An antibody Fv against an alphaproteobacterial ATPase

The surface this antibody Fv covered on its target, an ATPase from Alphaproteobacteria (possibly a single domain of it), was a patch of loops bordered by helix and strand, mixing charged side chains with exposed backbone and a few hydrophobic groups. All structures and outcomes here were computer predictions, not measurements.

Target sequence: MSDTRIEKTIFINSTPENVWLYLTDKEKLGEWFHPTNVNLSAGKDYQLLGDSGDKICWGRVVEAQAPSRLVYTFTHGHLDGVETTVIWELSPVHDGTLLKLTHEGLANDAVSDPLGMLISHDKGWDDHFGRLREKAAS

Starting Fv: VH: EVQLVESGGGLVQPGRSLRLSCAASGFTFSKSSMHWVRQAPGKGLEWVSGINHQNKILGYADSVKGRFTISRDNAKNSLYLQMNSLRAEDTALYYCAKKIKHKGDYGGSGFVWGQGTMVTVSS VL: DIQMTQSPSSVSASVGDRVTITCRATQGIRKFLAWYQQKPGKAPKLLIYAADKLESGVPSRFSGSGSGTDFTLTISSLQPEDFATYYCQQYNDLPRTFGGGTKVEIK

This is the structural model for those sequences.
């Protein structure tokens, strides 16, 4: 069973409503994560793009309950459409936000190196979170 | 040892149908992405379609969209291609292909191929 | 769809020659590119994956390089068994697409 997952919790010096914009708004996502082709909203397909416009990932927004919960699927083309799930949960804390990330399905039986997938995404999320704290607090 | 054995090819008239099969062994079929690739005589390779281990169809080449349907049967370790409304330009050797999984490469890479089954569409 | 352009379409070479084949993508594919060798009457055989990684059992005279849109397959010293057609294939995006092929022939 692919029950191994990445879980991360960080604090952001900004309101849940503002952090929500950084998770869902096309322009805001590009500041810390990746450019997207659309704003993220429930039931919509989306693409994450590289700096040169290349498609990195795509998925579908499963849930978007502003400003507290965002769930989307996360698929790489080189994985032959294997889907993982990204879950964001926001809670208010002392005029700021407790942001929780859960990324499930990375240690999928269909991938050739499940530990490598976990390590690379773990490091990737850490890098992105550094930028998110900075941008969302400004 | 991975083995992929295609069957179901033959000579058919335009407008008719064929169903190609690929019998797989030597790996866990239910955990593998499977693909069809074709090669017209004397020509290059064309990806036709793929289906992943979650039974998600990965698309179709524009030239076959709406006419061909990929499917799999994990209980029989088999991949299928239903080819309807066949045209002369569908004449090709049809390969069954399995995505290779490499250590240290998180997404895998290229294909392991069967020997192919020939489809000839001619009046 | 991502188009893959190979050049040259054919090359005449002698045993011992260095052969270079290029493959160009219409969009960035990072390093998700494979190279295949195909001999007449045979299925393609994987040579290189991830642009520059050698498949098990493939001689070290084969090498790959590149990332983004421009890629190269090099055969450092051509052997008699290397006369074949070579194809690149991107696997960054769906649908998968192949280059048009490069036939390496004896001079």
């Amino acid at each position: 069973m692919s029950d191994t997952r990445i879980e991360k919790t960080i604090f952001i010096n900004s309101t849940p409503e503002n952090v929500w914009l950084y998770l869902t708004d096309k322009e805001k996502l590009g500041e810390w994560f990746h450019p997207t082709n659309v704003n993220l909203s429930a039931g919509k397909d989306y693409q994450l793009l590289g700096d040169s416009g290349d498609k990195i990932c795509w998925g579908r927004v499963v849930e978007a309950q502003a400003p507290s919960r965002l769930v989307y699927t996360f698929t790489h083309g080189h994985l032959d459409g294997v889907e993982t799930t990204v879950i964001w949960e926001l809670s208010p804390v002392h005029d700021g936000t407790l942001l929780k990330l859960t990324h499930e399905g990375l240690a999928n039986d269909a991938v050739s190196d499940p530990l490598g997938m976990l390590i690379s995404h773990d490091k990737g999320w850490d890098d992105h979170f550094g930028r998110l704290r900075e941008k969302a607090a400004s | 040892e991975v083995q992929l054995v295609e069957s179901g090819g033959g000579l058919v008239q335009p407008g008719r149908s064929l169903r190609l099969s690929c019998a797989a062994s030597g790996f866990t079929f239910s955990k593998s992405s499977m693909h069809w690739v074709r090669q017209a005589p004397g020509k290059g390779l064309e990806w036709v379609s793929g289906i992943n281990h979650q039974n998600k169809i990965l698309g179709y080449a524009d030239s076959v969209k709406g006419r061909f349907t990929i499917s799999r049967d994990n209980a029989k370790n088999s991949l299928y291609l239903q080819m309807n409304s066949l045209r002369a330009e569908d004449t090709a050797l049809y390969y069954c292909a399995k995505k290779i999984k490499h250590k240290g490469d998180y997404g895998g890479s290229g294909f392991v191929w069967g020997q192919g089954t020939m489809v000839t569409v001619s009046s | 769809d991502i188009q893959m352009t190979q050049s040259p379409s054919s090359v005449s070479a002698s045993v011992g020659d260095r052969v270079t084949i290029t493959c160009r993508a219409t969009q960035g594919i990072r390093k998700f590119l494979a190279w295949y060798q195909q001999k007449p009457g045979k299925a393609p055989k994987l040579l290189i994956y991830a642009a520059d990684k050698l498949e098990s059992g493939v001689p070290s005279r084969f090498s790959g390089s590149g990332s983004g849109t421009d890629f190269t397959l090099t055969i450092s010293s051509l052997q008699p068994e290397d006369f074949a057609t070579y194809y690149c294939q991107q696997y960054n995006d769906l649908p998968r697409t192949f280059g048009g092929g490069t036939k390496v022939e004896i001079k």

Numbering runs sequentially along each chain and follows no antibody scheme. Binder residues are marked heavy-chain or light-chain, and unmarked residues belong to the target. Each round edited the best design so far, the parent, and was compared with it.

In the starting model, target Asp80 was surrounded by heavy-chain Ser33, His35, Asn52, Leu58 and Lys99 and by light-chain Arg96. The light chain also covered target Lys55, Ile56, Trp58 and His78, while CDR-H3 ran along the stretch from Asp109 to Met117.

Round 1 combined heavy-chain p.Leu58Lys and p.Tyr106Thr with light-chain p.Leu94Phe, and computed binding went down sharply. In the parent, heavy-chain Leu58 lay against Asp80, heavy-chain Tyr106 against Asp113, Gly116 and Met117, and light-chain Leu94 against Trp58. The variant could not be placed reliably on the target, so its contacts were unknown. Shrinking the tyrosine may have uncovered the target surface beneath it, but no edit could be singled out.

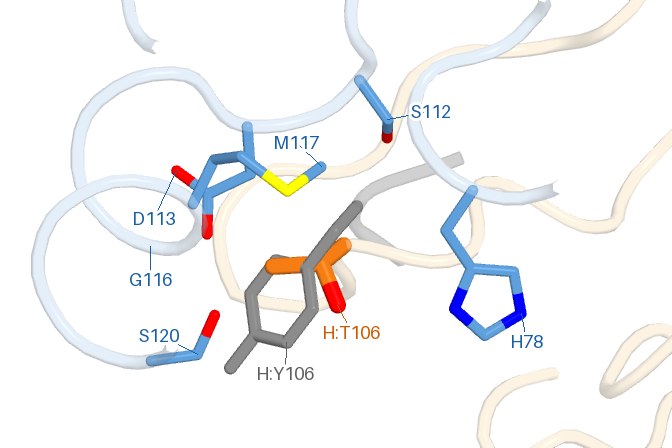
Heavy-chain p.Tyr106Thr near target Asp113, Gly116 and Met117, with the old side chain gray, the new one orange and target residues blue. The close-ups each come from a single predicted structure, whose polar contacts are dashed; the text follows the consensus of the predictions, so the two can differ.

In round 2, light-chain p.Arg96Tyr alone sent computed binding down. The CDR-L3 arginine had formed a salt bridge with Asp80 and a hydrogen bond to the Gly77 backbone. No trustworthy complex emerged with tyrosine, which has no positive charge to offer the carboxylate, and that loss was the likely cause.

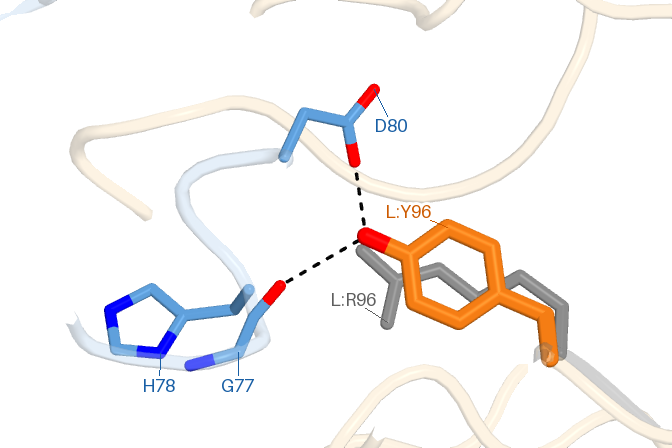
Light-chain p.Arg96Tyr beside target Gly77, His78 and Asp80.

Round 3 made heavy-chain p.Ser33Arg, and computed binding went down. The small CDR-H1 serine had sat against Asp80 and hydrogen-bonded to it, whereas the variant's placement was uncertain. Arginine complements aspartate in charge, but it was probably too long for so enclosed a position.

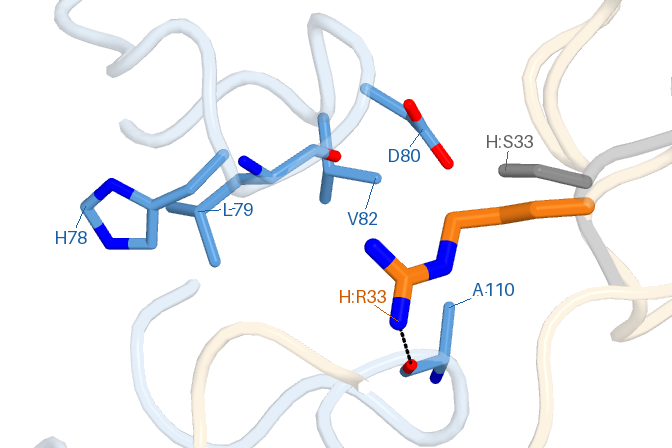
Heavy-chain p.Ser33Arg beside target Leu79, Asp80 and Val82.

With heavy-chain p.Asp105Asn, p.Tyr106Pro and p.Ser109Tyr in round 4, computed binding went up. Within CDR-H3, Ser109 had made no lasting contact, but the tyrosine replacing it rested on target Asp80 and hydrogen-bonded to it. Heavy-chain Pro106 still covered Asp113, Gly116 and Met117, and may have stiffened the loop. Heavy-chain Asn105 only grazed the target, losing the backbone hydrogen bond its predecessor had made to Ser112. The added partner for Asp80 was a plausible source of the gain, though it was not tested alone. This design became the parent.

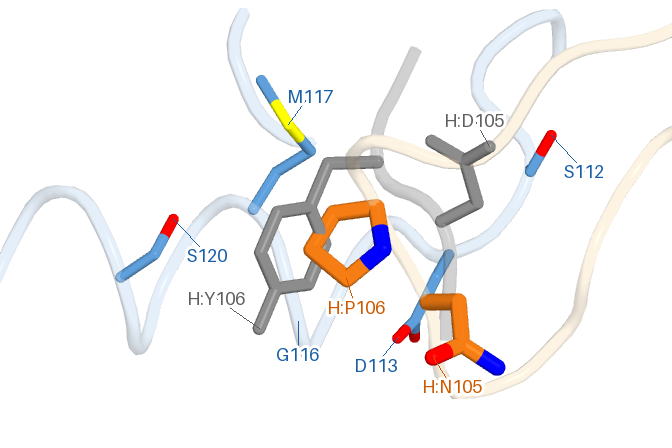
Heavy-chain p.Tyr106Pro and p.Asp105Asn near target Ser112, Asp113, Gly116 and Met117.

Round 5 brought heavy-chain p.Lys31Met and p.Ile100Leu together with light-chain p.Tyr91Arg. Computed binding went down steeply. Heavy-chain Lys31 had formed a salt bridge with Asp109, light-chain Tyr91 had leaned on His78, and heavy-chain Ile100 had only brushed Ser112. The variant gave no dependable structure. Methionine cannot form that salt bridge, and arginine replaces a ring with a flexible, charged chain, so either could have contributed.

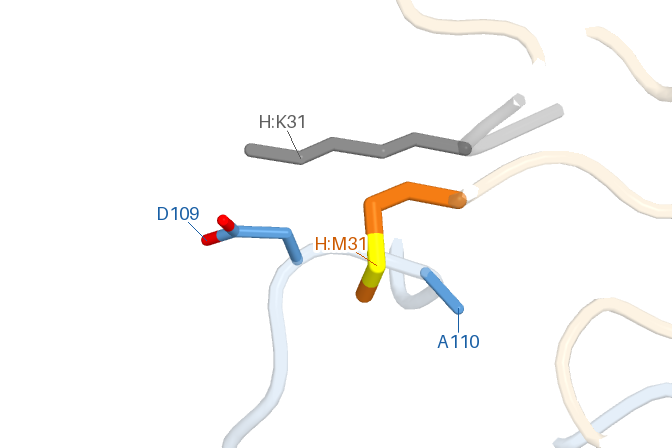
Heavy-chain p.Lys31Met beside target Asp109 and Ala110.

After heavy-chain p.Lys103Pro, p.Pro106Tyr and p.Tyr109Ser in round 6, computed binding went down. Heavy-chain Tyr106 covered Gly116 and Met117 and hydrogen-bonded to Ser120, and heavy-chain Asn105 gained a backbone hydrogen bond to Ser112. However, heavy-chain Ser109 no longer reached Asp80, and the faint contact of heavy-chain position 103 with Ser112 vanished. New bonds at the rim apparently did not make up for what was lost at Asp80, although a proline at heavy-chain 103 could also have altered the loop.

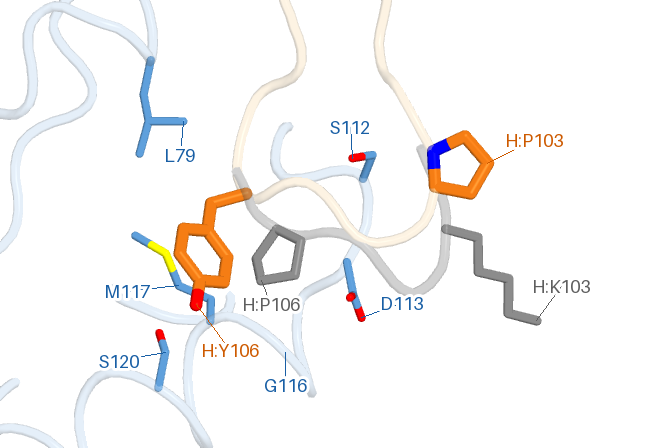
Heavy-chain p.Pro106Tyr and p.Lys103Pro near target Ser112, Gly116, Met117 and Ser120.

Round 7 joined heavy-chain p.Asn52His to light-chain p.Phe32Asp and p.Arg96His, and computed binding went far down. Heavy-chain Asn52 had hydrogen-bonded to the Asp80 backbone, light-chain Phe32 had lain against His78, and light-chain Arg96 had held Gly77 and Asp80. No reliable complex was predicted. Histidine is shorter than arginine and mostly neutral, so the result agreed with round 2, though the other edits may have added to it.

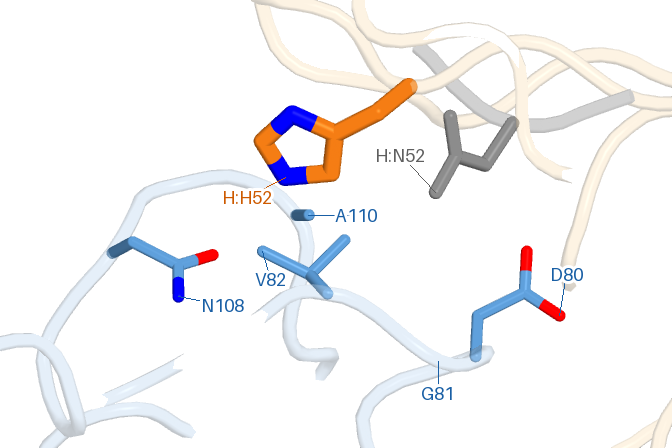
Heavy-chain p.Asn52His beside target Asp80, Gly81 and Val82.

The single edit of round 8, light-chain p.Arg30Gln, sent computed binding up. This CDR-L1 residue stayed against Ile56 but lost its hydrogen bond to the Ile56 backbone, so the local contacts did not explain the gain. Farther away, heavy-chain His53 met Val82, heavy-chain Lys99 hydrogen-bonded to the His78 backbone, and the heavy-chain Pro106 backbone bonded to His78. A shorter, neutral side chain may have let the whole Fv settle better. The edit was carried forward.

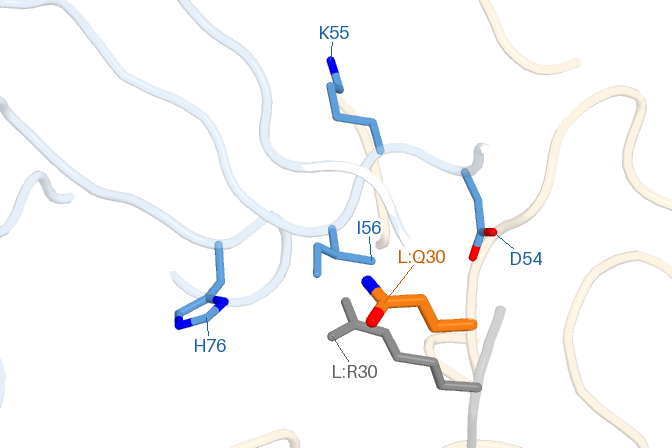
Light-chain p.Arg30Gln beside target Asp54, Lys55 and Ile56.

Round 9 tried heavy-chain p.Pro106Phe and p.Gly107Tyr with light-chain p.Gln30Arg; computed binding went down. Heavy-chain Phe106 lay on His78 and Met117 but left Asp113 and Gly116, and heavy-chain Asn105 lost a backbone hydrogen bond to Asp113. Heavy-chain Tyr107 merely skimmed His78, as the glycine had. Light-chain Arg30 regained its bond to Ile56, yet it reversed the gain-making edit of round 8, so the aromatic edits could not be assigned the loss.

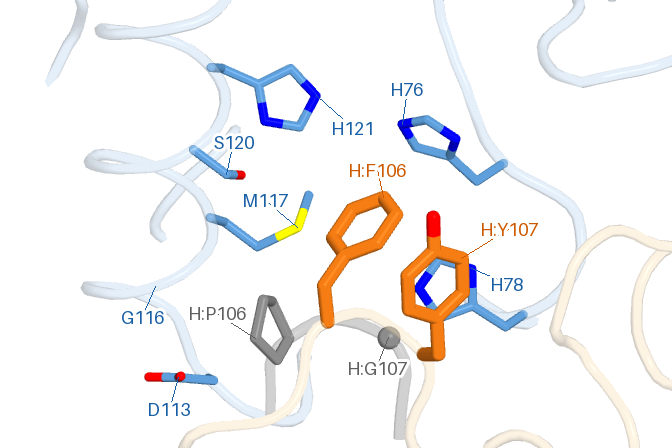
Heavy-chain p.Pro106Phe and p.Gly107Tyr near target His78, Asp113, Gly116 and Met117.

In round 10, heavy-chain p.Lys31His and p.Pro106Asn with light-chain p.Phe32Leu drove computed binding down heavily. The parent's residues had supplied, respectively, the Asp109 salt bridge, cover for Asp113, Gly116 and Met117, and a ring against His78. The variant's position was unresolved. Weaker charge pairing, a looser CDR-H3 and the missing ring were all possible causes.

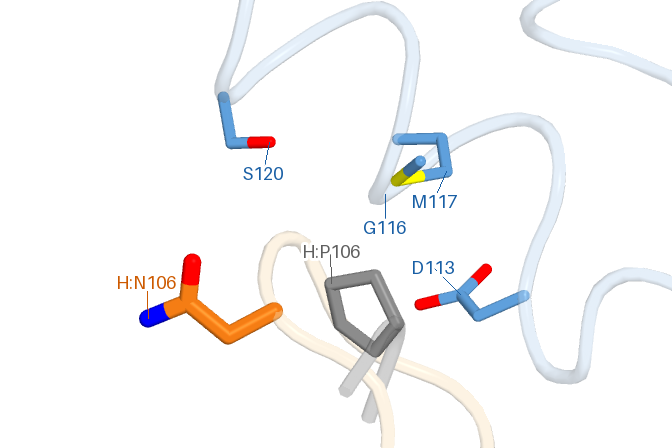
Heavy-chain p.Pro106Asn, overlaid on the parent's pose, near target Asp113, Gly116 and Met117.

Round 11 introduced heavy-chain p.His102Trp and light-chain p.Phe32Arg and p.Tyr91Trp, and computed binding went down by a wide margin. Heavy-chain His102 had bonded to Ser112 through its backbone, and both light-chain rings had pressed on His78. With no credible structure for the variant, one could only infer that a charge and a larger ring suited His78 poorly, or that tryptophan disturbed CDR-H3.

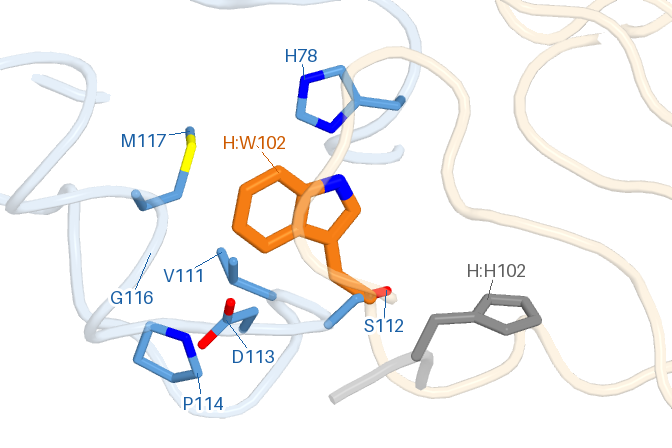
Heavy-chain p.His102Trp, overlaid on the parent's pose, near target Val111, Ser112 and Asp113.

Round 12 combined heavy-chain p.Lys101Val with light-chain p.Phe32Tyr and p.Leu94Phe. Computed binding went up. Heavy-chain Val101 gave up the lysine's hydrogen bond to the Asp109 backbone and shifted from Ala110 and Ser112 to Val111 and Ser112, a reasonable hydrophobic match. Light-chain Tyr32 kept a ring on His78, and light-chain Phe94 rested on Asp80, where the leucine had only grazed Gly81.

Elsewhere, heavy-chain Lys56 and Lys99 closed on Gly81 and Asp80, and light-chain Gln30 bonded to the Ile56 backbone, while heavy-chain Lys31 and His53 lost packing against Asp109 and Val82. The same light-chain p.Leu94Phe had been part of round 1, so it did not guarantee a gain. All three edits passed into the new parent.

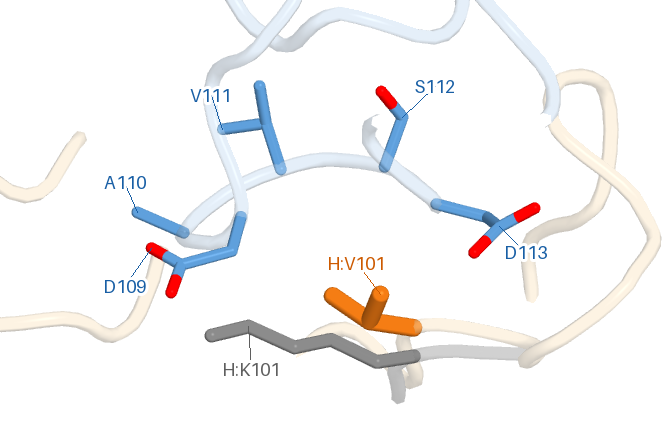
Heavy-chain p.Lys101Val beside target Asp109, Ala110, Val111 and Ser112.

Heavy-chain p.His53Gln, p.Gln54Ile and p.Asn105Lys made up round 13, in which computed binding went down sharply. In CDR-H2, Gln53 stayed on target Ala110 and added a hydrogen bond to its backbone, and Ile54 also reached that alanine. Heavy-chain Lys105 remained marginal near Asp113. Meanwhile, heavy-chain Lys31 lost its Asp109 salt bridge and heavy-chain Pro106 left Gly116. These indirect losses may have outweighed the local gains.

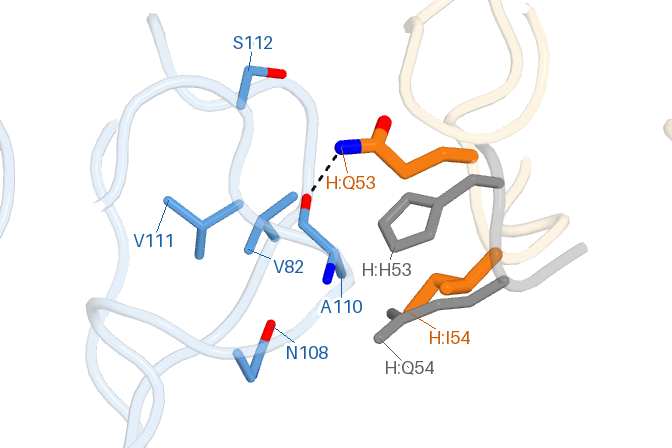
Heavy-chain p.His53Gln and p.Gln54Ile near target Val82, Asn108 and Ala110.

Round 14 applied heavy-chain p.Pro106Tyr and p.Tyr109Ser with light-chain p.Phe94Leu, and computed binding went a long way down. Heavy-chain Tyr106 lay on Leu79, Met117 and Ser120 without the proline's backbone bond to His78. Heavy-chain Ser109 let go of His78 and Asp80, and light-chain Leu94 moved from Asp80 to Trp58. Heavy-chain Lys99 gained a salt bridge with Asp80, but the Asp109 salt bridge and contacts with Gly81 and the Ile56 backbone were lost. As in round 6, removing aromatic cover from Asp80 probably contributed.

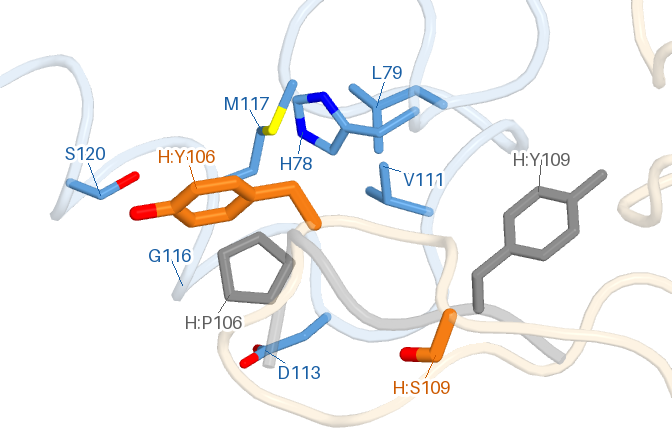
Heavy-chain p.Pro106Tyr and p.Tyr109Ser near target His78, Leu79, Met117 and Ser120.

The best design overall came from round 12, with computed binding far above the start and a confidently predicted interface. It carried heavy-chain p.Lys101Val, p.Asp105Asn, p.Tyr106Pro and p.Ser109Tyr, and light-chain p.Arg30Gln, p.Phe32Tyr and p.Leu94Phe.

Final Fv: VH: EVQLVESGGGLVQPGRSLRLSCAASGFTFSKSSMHWVRQAPGKGLEWVSGINHQNKILGYADSVKGRFTISRDNAKNSLYLQMNSLRAEDTALYYCAKKIVHKGNPGGYGFVWGQGTMVTVSS VL: DIQMTQSPSSVSASVGDRVTITCRATQGIQKYLAWYQQKPGKAPKLLIYAADKLESGVPSRFSGSGSGTDFTLTISSLQPEDFATYYCQQYNDFPRTFGGGTKVEIK

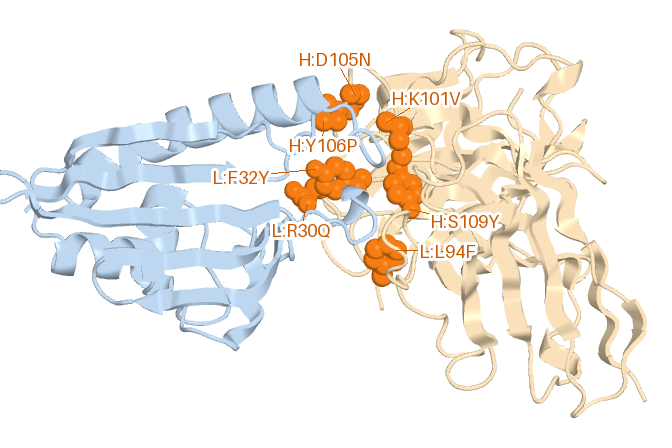
The whole final complex, with the target pale blue, the binder pale orange and side chains that differ from the start as orange spheres.

The predictions favored a binder built around target Asp80 and His78. For Asp80, single edits supported a positive arginine at light-chain 96 and a small hydrogen-bonding serine at heavy-chain 33. Heavy-chain His35 and Asn52 added polar contacts, and heavy-chain Tyr109 and light-chain Phe94 supplied aromatic cover. For His78, the favored designs had phenylalanine or tyrosine at light-chain 32 and tyrosine at light-chain 91.

Around that core, the predictions favored neutral glutamine over arginine at light-chain 30. The best model also had proline at heavy-chain 106 over Gly116 and Met117, valine at heavy-chain 101 against Val111, and salt bridges from heavy-chain Lys31 to Asp109, heavy-chain Lys56 to Glu83 and light-chain Asp93 to Lys55, though none of these was tested alone. The changes to avoid were crowding heavy-chain 33, removing the charge at light-chain 96 and, on the weaker evidence of combined edits, stripping the rings from His78 and Asp80 or giving up the Asp109 salt bridge.